# Shaping a nanobody interface against a flavodoxin-like protein

The target was a flavodoxin-like domain-containing protein from Spirochaetia.

Target sequence: MGFLLVSYSLTGHVQFLCEIIATRLGCEHLPLAVKRPYPSQGFAKFYRGGRDATFHWPVRLATPIPDLSSFSTVIIATPVWASTVSPPIDSFLRKVDLSQKKVYVVISCSGGDTRRCQQRIHALAKSNGVLGSFLSIDPKEETWERDAQLASFCTAVMQGTIYEEEGSV

Starting nanobody, numbered sequentially along the chain: QVQLVESGGGLVQAGGSLRLSCAASGSIDDIEYIGWYRQAPGKERELVAAIFIITGGTYYADSVKGRFTISRDNAKNTVYLQMNSLKPEDTAVYYCAARLWSSRKKYWGQGTQVTVSS

Folding the sequences together gives this model.
């Protein structure tokens, strides 16, 4: 059973989570790069990234996409831009067929509502379902609860089960 | 808020079939997925099957794959669990639950008893 972690990170927040997940799962990691990188600071960072995300504008990936046939499970890790999925992940999802794979999502955001991001990923992946989403708001804060939730998420991924956050009633 | 009402439980002989229904009302546009869970006496509640509302995708626990089918009727806001080839070990109280996007919590129905006799 093969695991692939596909990620995009501009400011390092997603990258931090992915390093932990890849270590826990021992999975292959595909960090996406785009042919025209987004600025990491300044006004252009927000304008260009926000525009592309708002319009779901496809971007050219610099990363070669491997044959996915050996992976039964794919983890998609993305920041939220303009209330939706980042453009590099959007473009990746348009190029692949995940309909027969188990899909999990890791989302890094600064604010609370991730519904549109998750719904976009569901629609693009064409999978039977996204089995779980791990949400990290402000990943610079390390807590026992976040670490335990991440371990629980990785356990669900290894088992191929729906991830349900602790304390769900 | 979401309200869920289960129906369709009962007594059936091994090898038989039952169909459970879960009617949803309230904030149904906020539902990410509806799952069927079961709890046998002395055991923990376990997820049996789920249907993701936006995509229609389905998930099944290994113990029921090929025997149970989850489906939905969007006009009635109802999710069904068709249970075929029932075994005595399927005996449990079956609950439906809806996980909401906004609260990220589950809201539970009242449960319906399924008893499979040998």
């Amino acid at each position: 059973m093969g695991f692939l972690l596909v990620s995009y990170s501009l400011t390092g927040h997603v990258q931090f989570l992915c390093e932990i997940i890849a270590t826990r799962l021992g999975c292959e990691h595909l960090p996406l790069a785009v042919k025209r990188p987004y600025p990491s600071q300044g006004f252009a960072k927000f304008y260009r990234g926000g525009r592309d995300a708002t319009f779901h504008w496809p971007v050219r990936l610099a990363t070669p996409i491997p044959d996915l046939s050996s992976f039964s499970t794919v983890i998609i890790a993305t920041p939220v831009w303009a209330s939706t999925v980042s453009p590099p992940i959007d473009s990746f999802l348009r190029k692949v067929d995940l309909s027969q794979k188990k899909v999990y999502v890791v989302i890094s955001c600064s604010g609370g509502d991730t519904r549109r991001c998750q719904q976009r990923i569901h629609a693009l992946a064409k999978s039977n379902g996204v089995l779980g989403s791990f949400l990290s708001i402000d990943p610079k804060e390390e807590t026992w609860e976040r670490d335990a939730q991440l371990a629980s998420f990785c356990t669900a991924v290894m088992q191929g089960t729906i991830y349900e956050e602790e304390g769900s009633v | 808020q979401v309200q869920l009402v289960e129906s369709g439980g009962g007594l059936v002989q091994a090898g038989g079939s039952l169909r459970l229904s879960c009617a949803a009302s309230g904030s149904i546009d906020d539902i990410e997925y509806i799952g069927w869970y079961r709890q046998a006496p002395g055991k923990e509640r376990e997820l049996v099957a789920a249907i993701f509302i936006i995509t229609g995708g389905t998930y099944y626990a290994d113990s029921v794959k090929g025997r149970f089918t989850i489906s939905r009727d969007n006009a009635k806001n109802t999710v069904y669990l068709q249970m075929n080839s029932l075994k005595p070990e399927d005996t449990a109280v079956y609950y439906c639950a809806a996980r909401l996007w906004s609260s990220r919590k589950k809201y539970w129905g009242q449960g319906t008893q399924v008893t499979v006799s040998s």

All structures and binding effects described here were predicted by computation, not measured.

## CDR2 and CDR3 against the target's helix and loops

Round 1 combined T55L in CDR2 with W101S in CDR3. T55 only grazed target H122, S127 and N128, while W101 lay against the target's helical residues R115, Q118, Q119 and H122. The variant ranked far worse than the starting design, which remained the reference, meaning the best design so far. No reliable bound structure emerged. Trading a broad ring for a small hydroxyl side chain was the likelier cause, although the two edits were not separated.

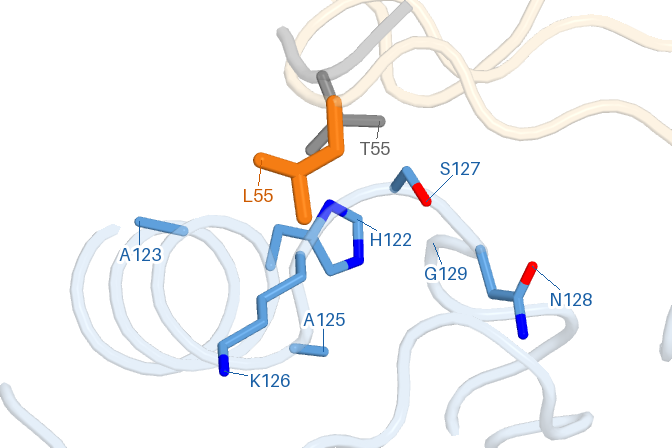
T55L near target H122, S127 and N128, with the old side chain in gray, the new one in orange and target residues in blue. Here and below, any dashes link polar atoms that lie close in one sampled model; some don't hold up in repeat predictions, and the text doesn't count them.

Round 2 paired F52L in CDR2 with R99M in CDR3. F52 nestled among target loop residues G129, V130, L131 and I162, and R99 brushed target E165. This pair also ranked far worse, and its placement on the target was uncertain. Leucine is hydrophobic but may not have covered this nonpolar patch as a flat ring did; R99M could also have contributed.

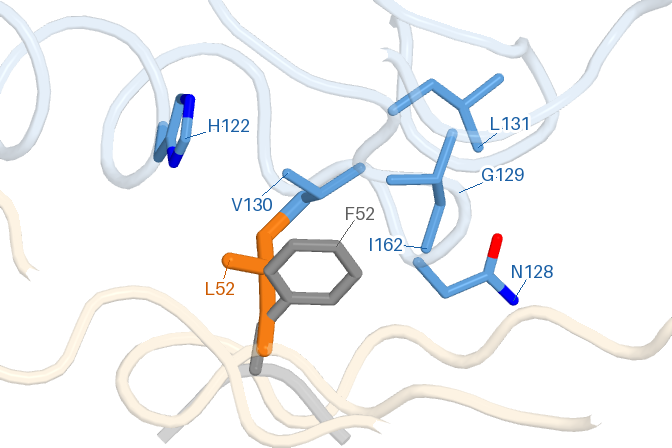
F52L beside target G129, V130, L131 and I162.

In round 3, F52L came with W101Y, changing both the ring on the target's nonpolar patch and the ring on its helix. The design ranked worse. Without a dependable model of the complex, neither edit could be singled out. The fall was smaller than in round 2 despite the shared F52L, so the accompanying edit apparently mattered.

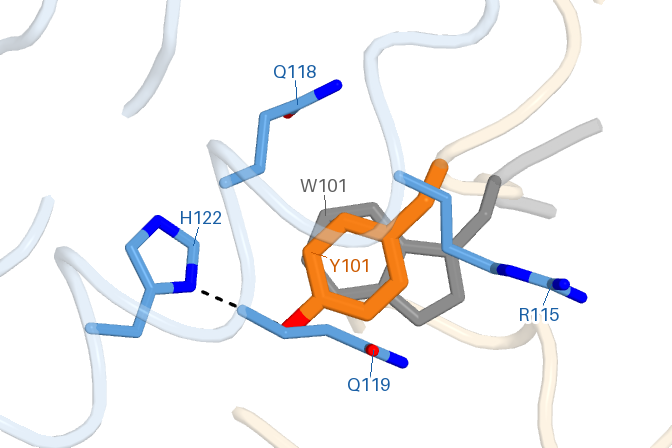
W101Y facing target R115, Q118, Q119 and H122.

Round 4 made W101Q alone, replacing the ring that spanned target R115, Q118, Q119 and H122. It ranked far worse and yielded no trustworthy binding geometry. Glutamine can form hydrogen bonds, but it is flexible and offers little nonpolar surface. Polar as these target residues are, their carbon stems and histidine ring probably suited an aromatic face.

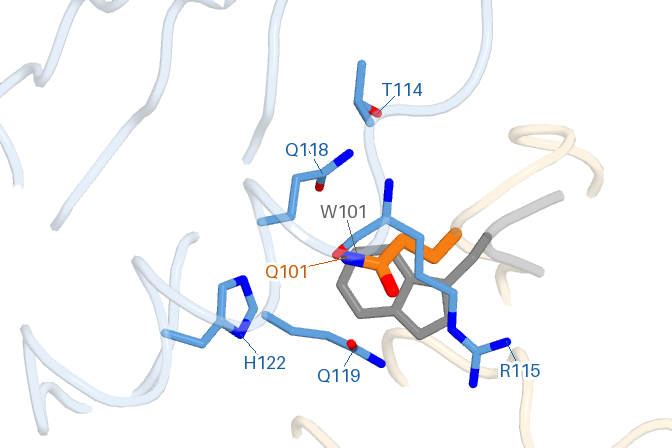
W101Q with target R115, Q118, Q119 and H122.

The edit in round 5 was Y59D, at a CDR2 tyrosine resting on target T161 and I162. The result ranked worse, and the nanobody could not be placed with confidence. A short, charged aspartate was presumably a poor substitute for a ring covering an isoleucine. The starting design was still the reference.

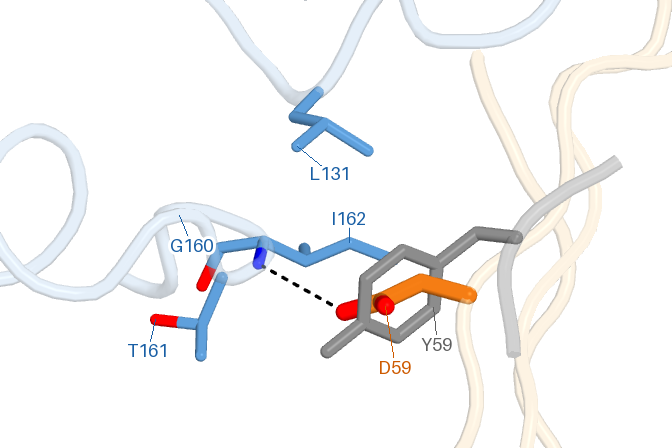
Y59D next to target T161 and I162.

## Around the target's acidic tail and nonpolar patch

Round 6 removed two charges through E32N in CDR1 and R99N in CDR3. E32 had made only glancing contact with target Q118, as had R99 with target E165. The variant ranked about the same and was not kept. N32 now skimmed target H122 and N99 skimmed target E164, while binder R104 lost its packing against target L135. Both edited positions seemed peripheral in this design.

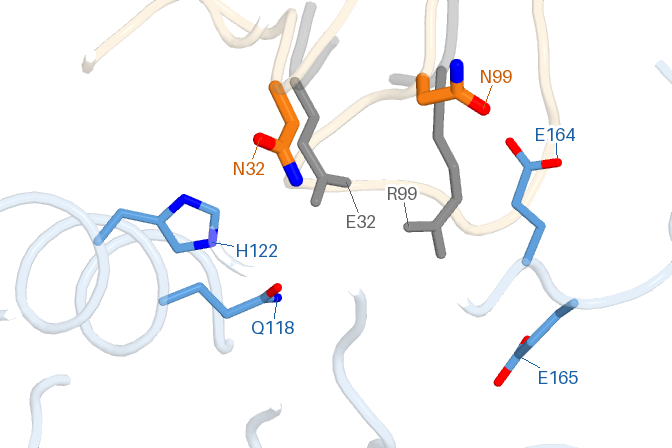
E32N and R99N among target Q118, H122, E164 and E165.

Round 7 brought I28T in CDR1 together with K106P in CDR3. I28 had no lasting contact with the target, whereas K106 formed a salt bridge with target E164 and leaned on target V169. The pair ranked better, and both edits entered the reference.

T28 likewise made no lasting contact, and P106 only grazed target S168, but binder R99 took up a salt bridge with target E164. Proline may have stiffened CDR3 in a useful shape while the acid found another partner. An indirect contribution from I28T could not be excluded.

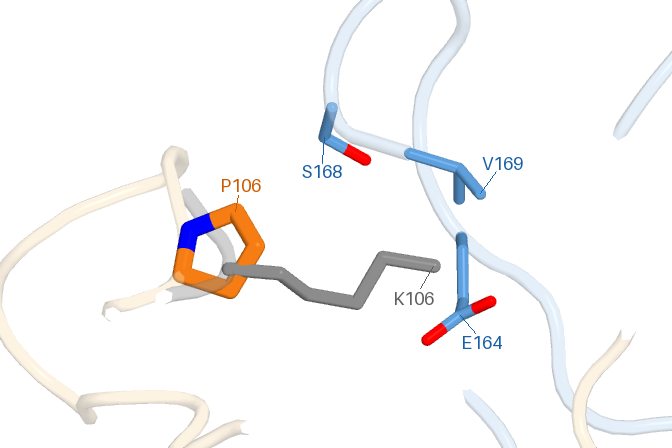
K106P near target E164, S168 and V169.

Round 8 tested F52I by itself, at the CDR2 ring seated on target G129, V130, L131 and I162. Against the new reference it ranked far worse, with no credible bound arrangement. Hydrophobicity alone was evidently not enough. Together with the two leucine variants, this suggested that the patch favored the size and flat shape of phenylalanine.

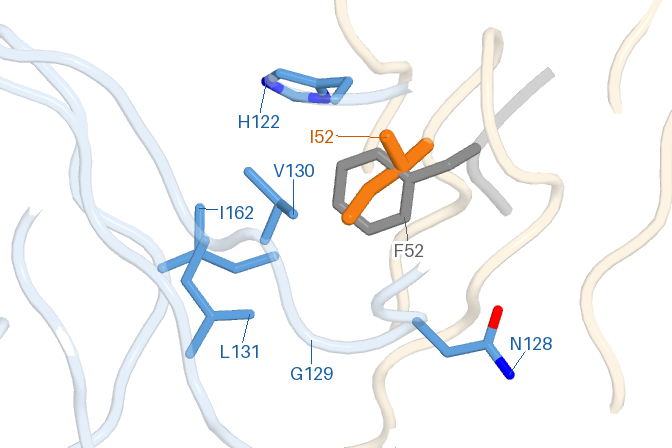
F52I at target G129, V130, L131 and I162.

## CDR1 and the target's charged residues

Round 9 introduced Y33R in CDR1, where the tyrosine had hydrogen-bonded to target E164. This design ranked better and became the reference. R33 formed a salt bridge with the same glutamate. In addition, binder framework residues Y37 and R45 gained packing against target V169, and binder I54 reached target H122. A long, positive side chain probably complemented the acidic tail better than a neutral hydroxyl, and may have helped the neighboring contacts settle.

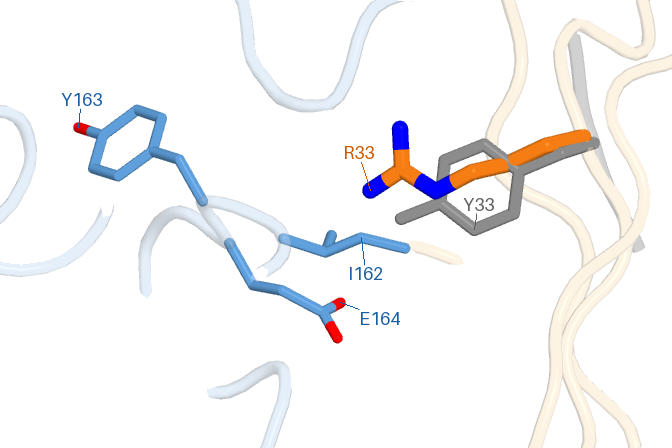
Y33R alongside target I162, Y163 and E164.

In round 10, D30H in CDR1 was joined by R104Y in CDR3. D30 had a salt bridge with target R115, and R104 both packed and paired its charge with target E165. The combination ranked worse. H30 scarcely reached R115, while Y104 lay against target L135 and E165. The new packing apparently did not repay the loss of two charge pairs, though the cost of each edit remained unknown.

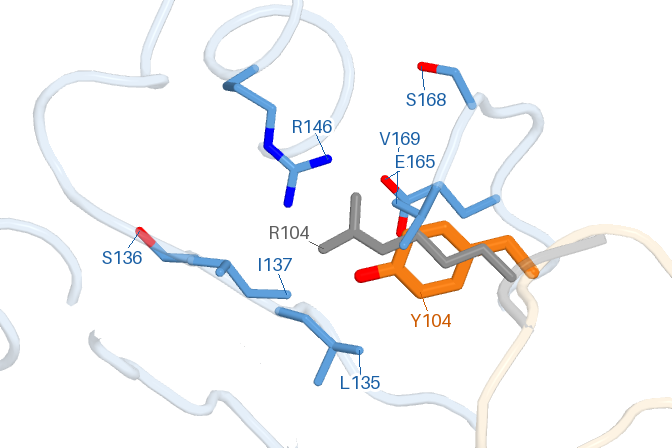
R104Y in the vicinity of target L135, I137 and E165.

Round 11 combined D30R with R99S. D30 was the salt-bridge partner of target R115, while R99 no longer held any steady target contact in this reference. The variant ranked far worse and gave no reliable complex to inspect. Repulsion between binder R30 and target R115 was a plausible cause, but R99S might also have disturbed CDR3.

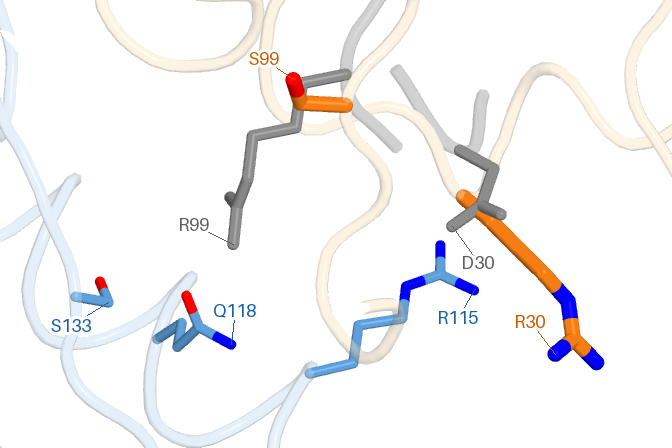
D30R and R99S with target R115, Q118 and S133.

## The CDR2 turn and the tail contacts

Round 12 changed two CDR2 residues with T55I and G57H. T55 lightly touched target H122 and the loop from K126 to G129, and G57 just reached target N128. The design ranked worse.

I55 remained in loose contact, while H57 hydrogen-bonded to the backbone of target S127 and packed against N128. Further hydrogen bonds linked binder R33 to the backbone of target Y163, and binder R99 and the W101 backbone to target Q118. However, binder Y37 and R45 lost their packing on target V169, as did binder I54 on target Q119. The added polar contacts may have been worth less than the lost packing.

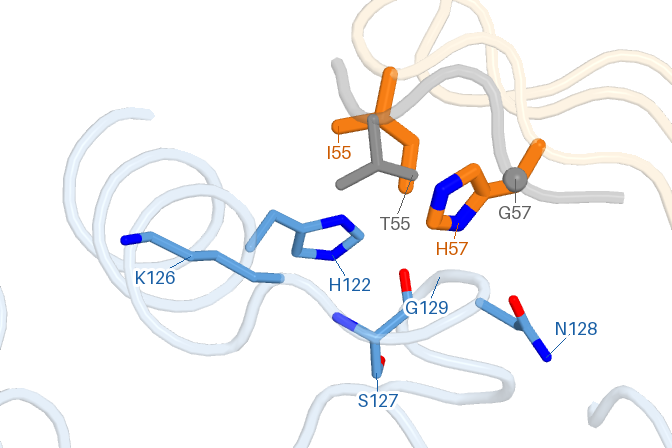
T55I and G57H by target H122, S127, N128 and G129.

Round 13 made G57L alone, at the glycine bordering target N128. It ranked far worse, leaving the bound position unresolved. The CDR2 turn may have needed glycine's backbone freedom, or lacked room for a branched, nonpolar group beside this polar loop.

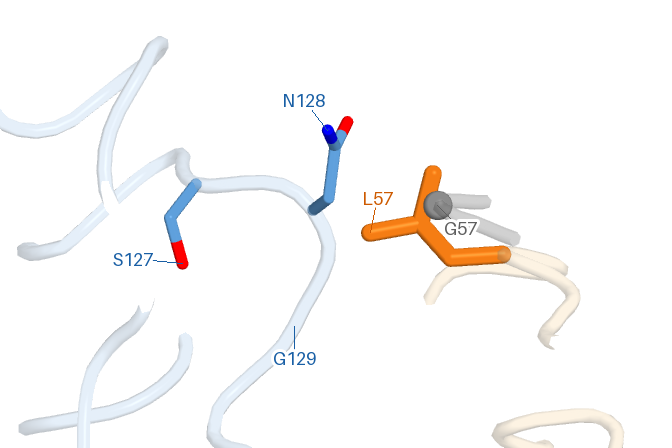
G57L beside target S127, N128 and G129.

Round 14 paired the reversal R33Y with K105H in CDR3. R33 had its salt bridge with target E164, and K105 rested on target E166. The outcome was a worse ranking. Y33 hydrogen-bonded to E164 and packed against target I162, H105 merely brushed target G167, and binder I54 lost its packing on target H122. Both edits removed positive charge near the acidic tail, a likely cost in light of round 9.

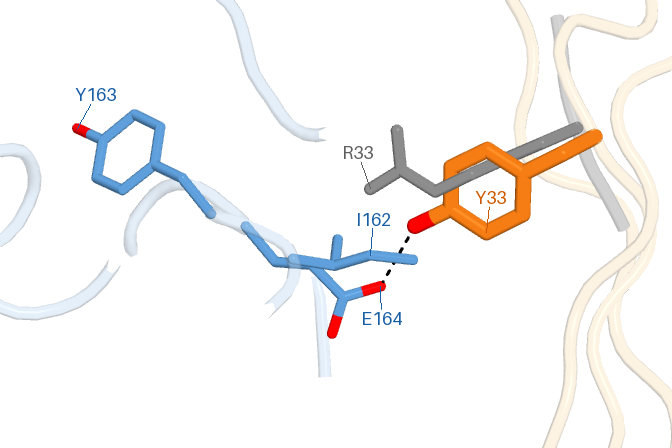
R33Y next to target I162, Y163 and E164.

In round 15, G57S put a small polar side chain where glycine had grazed target N128. This ranked worse. S57 hydrogen-bonded to the backbone of target S127, and binder R99 and the W101 backbone bonded to target Q118. Meanwhile, binder Y37 lost packing on target V169, binder I54 lost it on target H122 and A123, and binder R104 approached the like-charged target R146. Since histidine, leucine and serine variants all fell short, even a small side chain here may have shifted the nanobody's seating.

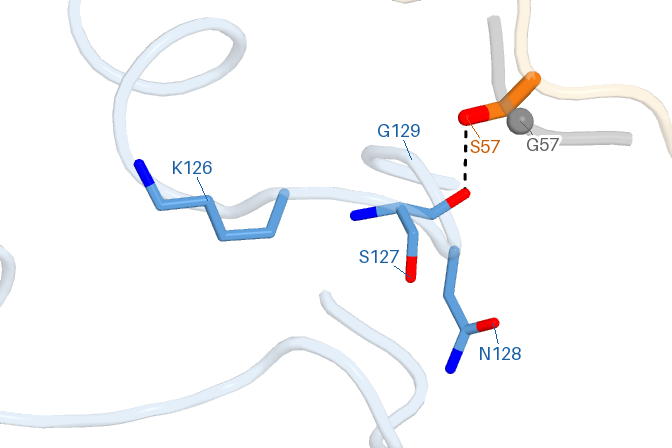
G57S against the target loop from K126 to G129.

Round 16 combined R33Y with R99Q, replacing the arginine paired with target E164 and another that had no persistent target contact. The variant ranked far worse, and no dependable complex was obtained. The fall exceeded that of round 14, hinting that R99 mattered indirectly, perhaps as an alternative partner for E164 when R33 was absent, as in round 7.

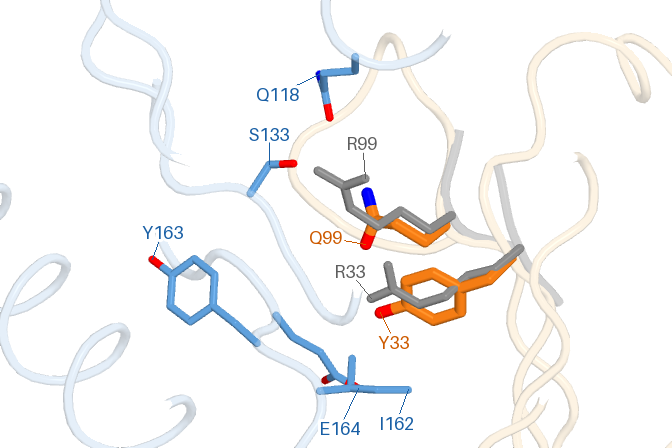
R33Y and R99Q near target Q118, I162 and E164.

## Side chains along the target's helix

Round 17 made I54Y in CDR2, where isoleucine lay against target Q119, H122 and A123. The ranking was essentially unchanged, so the reference kept I54. Y54 covered the same residues. New hydrogen bonds joined binder R33 to the backbone of target Y163, binder T55 to the backbone of target N128, and the binder T58 backbone to N128. The site seemed to accept either side chain, and the extra bonds brought no evident benefit.

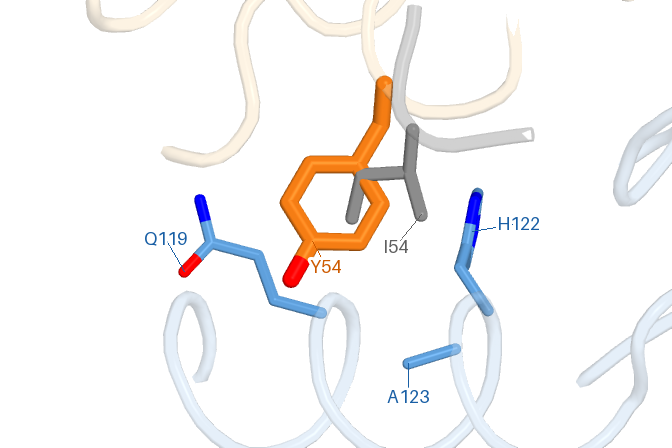
I54Y facing target Q119, H122 and A123.

Round 18 introduced W101F and R104P, both in CDR3. W101 covered target R115, Q118, Q119 and H122, and R104 had packing and a salt bridge with target E165. The design ranked far better and became the reference.

F101 kept those helix contacts and added a hydrogen bond from its backbone to target Q118. P104 only skimmed target E165 and S168. Binder D30 exchanged its salt bridge with target R115 for packing, and the binder T58 backbone bonded to target N128. The smaller ring may have seated more neatly while proline restrained the loop, but neither edit was tested alone, and the contacts did not fully explain so large a gain.

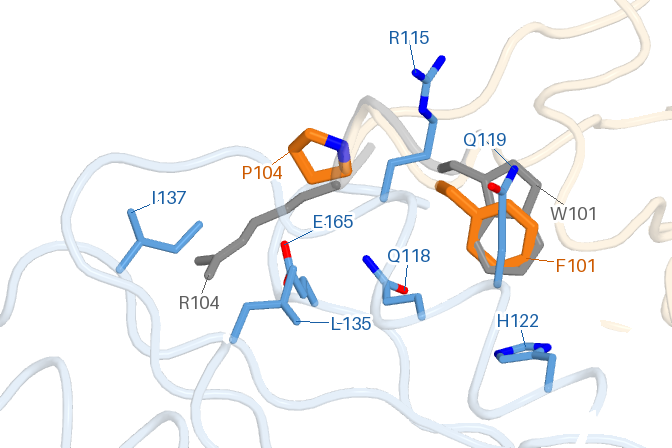
W101F and R104P with target R115, Q118, Q119, H122 and E165.

## The interface as a whole

The round 18 design was the best overall. Carrying I28T, Y33R, W101F, R104P and K106P, it ranked far better than the start and had a confidently predicted interface.

Final sequence: QVQLVESGGGLVQAGGSLRLSCAASGSTDDIERIGWYRQAPGKERELVAAIFIITGGTYYADSVKGRFTISRDNAKNTVYLQMNSLKPEDTAVYYCAARLFSSPKPYWGQGTQVTVSS

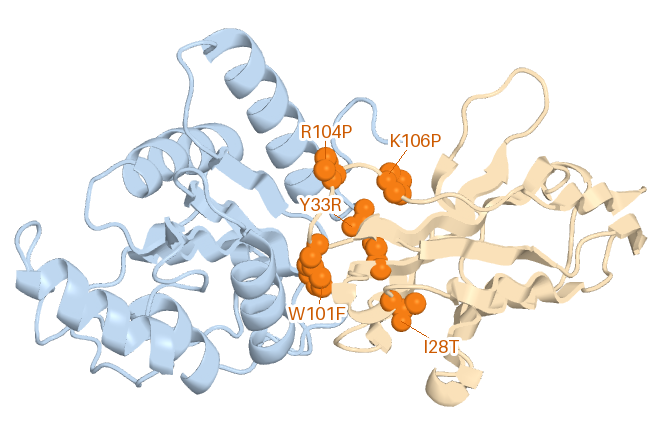
The whole final complex, with the target in pale blue, the binder in pale orange and side chains that differ from the start as orange spheres.

The predictions favored a binder built on aromatic anchors: phenylalanine at 52 on target G129, V130, L131 and I162, tyrosine at 59 on target T161 and I162, and a ring at 101 across the target helix, with phenylalanine in the best design. Binder position 54 accepted isoleucine or tyrosine against target Q119, H122 and A123.

At the acidic tail, they favored arginine at binder position 33, paired with target E164. The framework supported it, with Y37 on target E164 and V169, R45 on V169, and L47 on target I162. Prolines at binder positions 104 and 106 each arrived in an improved pair of edits despite removing a salt bridge, suggesting that CDR3 shape could matter more than a single charge pair.

The predictions argued against aliphatic replacements at binder position 52, serine or glutamine at 101, aspartate at 59, and every tested replacement of G57. Less certainly, they favored keeping D30 near target R115 and avoiding a positive charge there. Extra hydrogen bonds did not improve the ranking when established packing was lost along with them.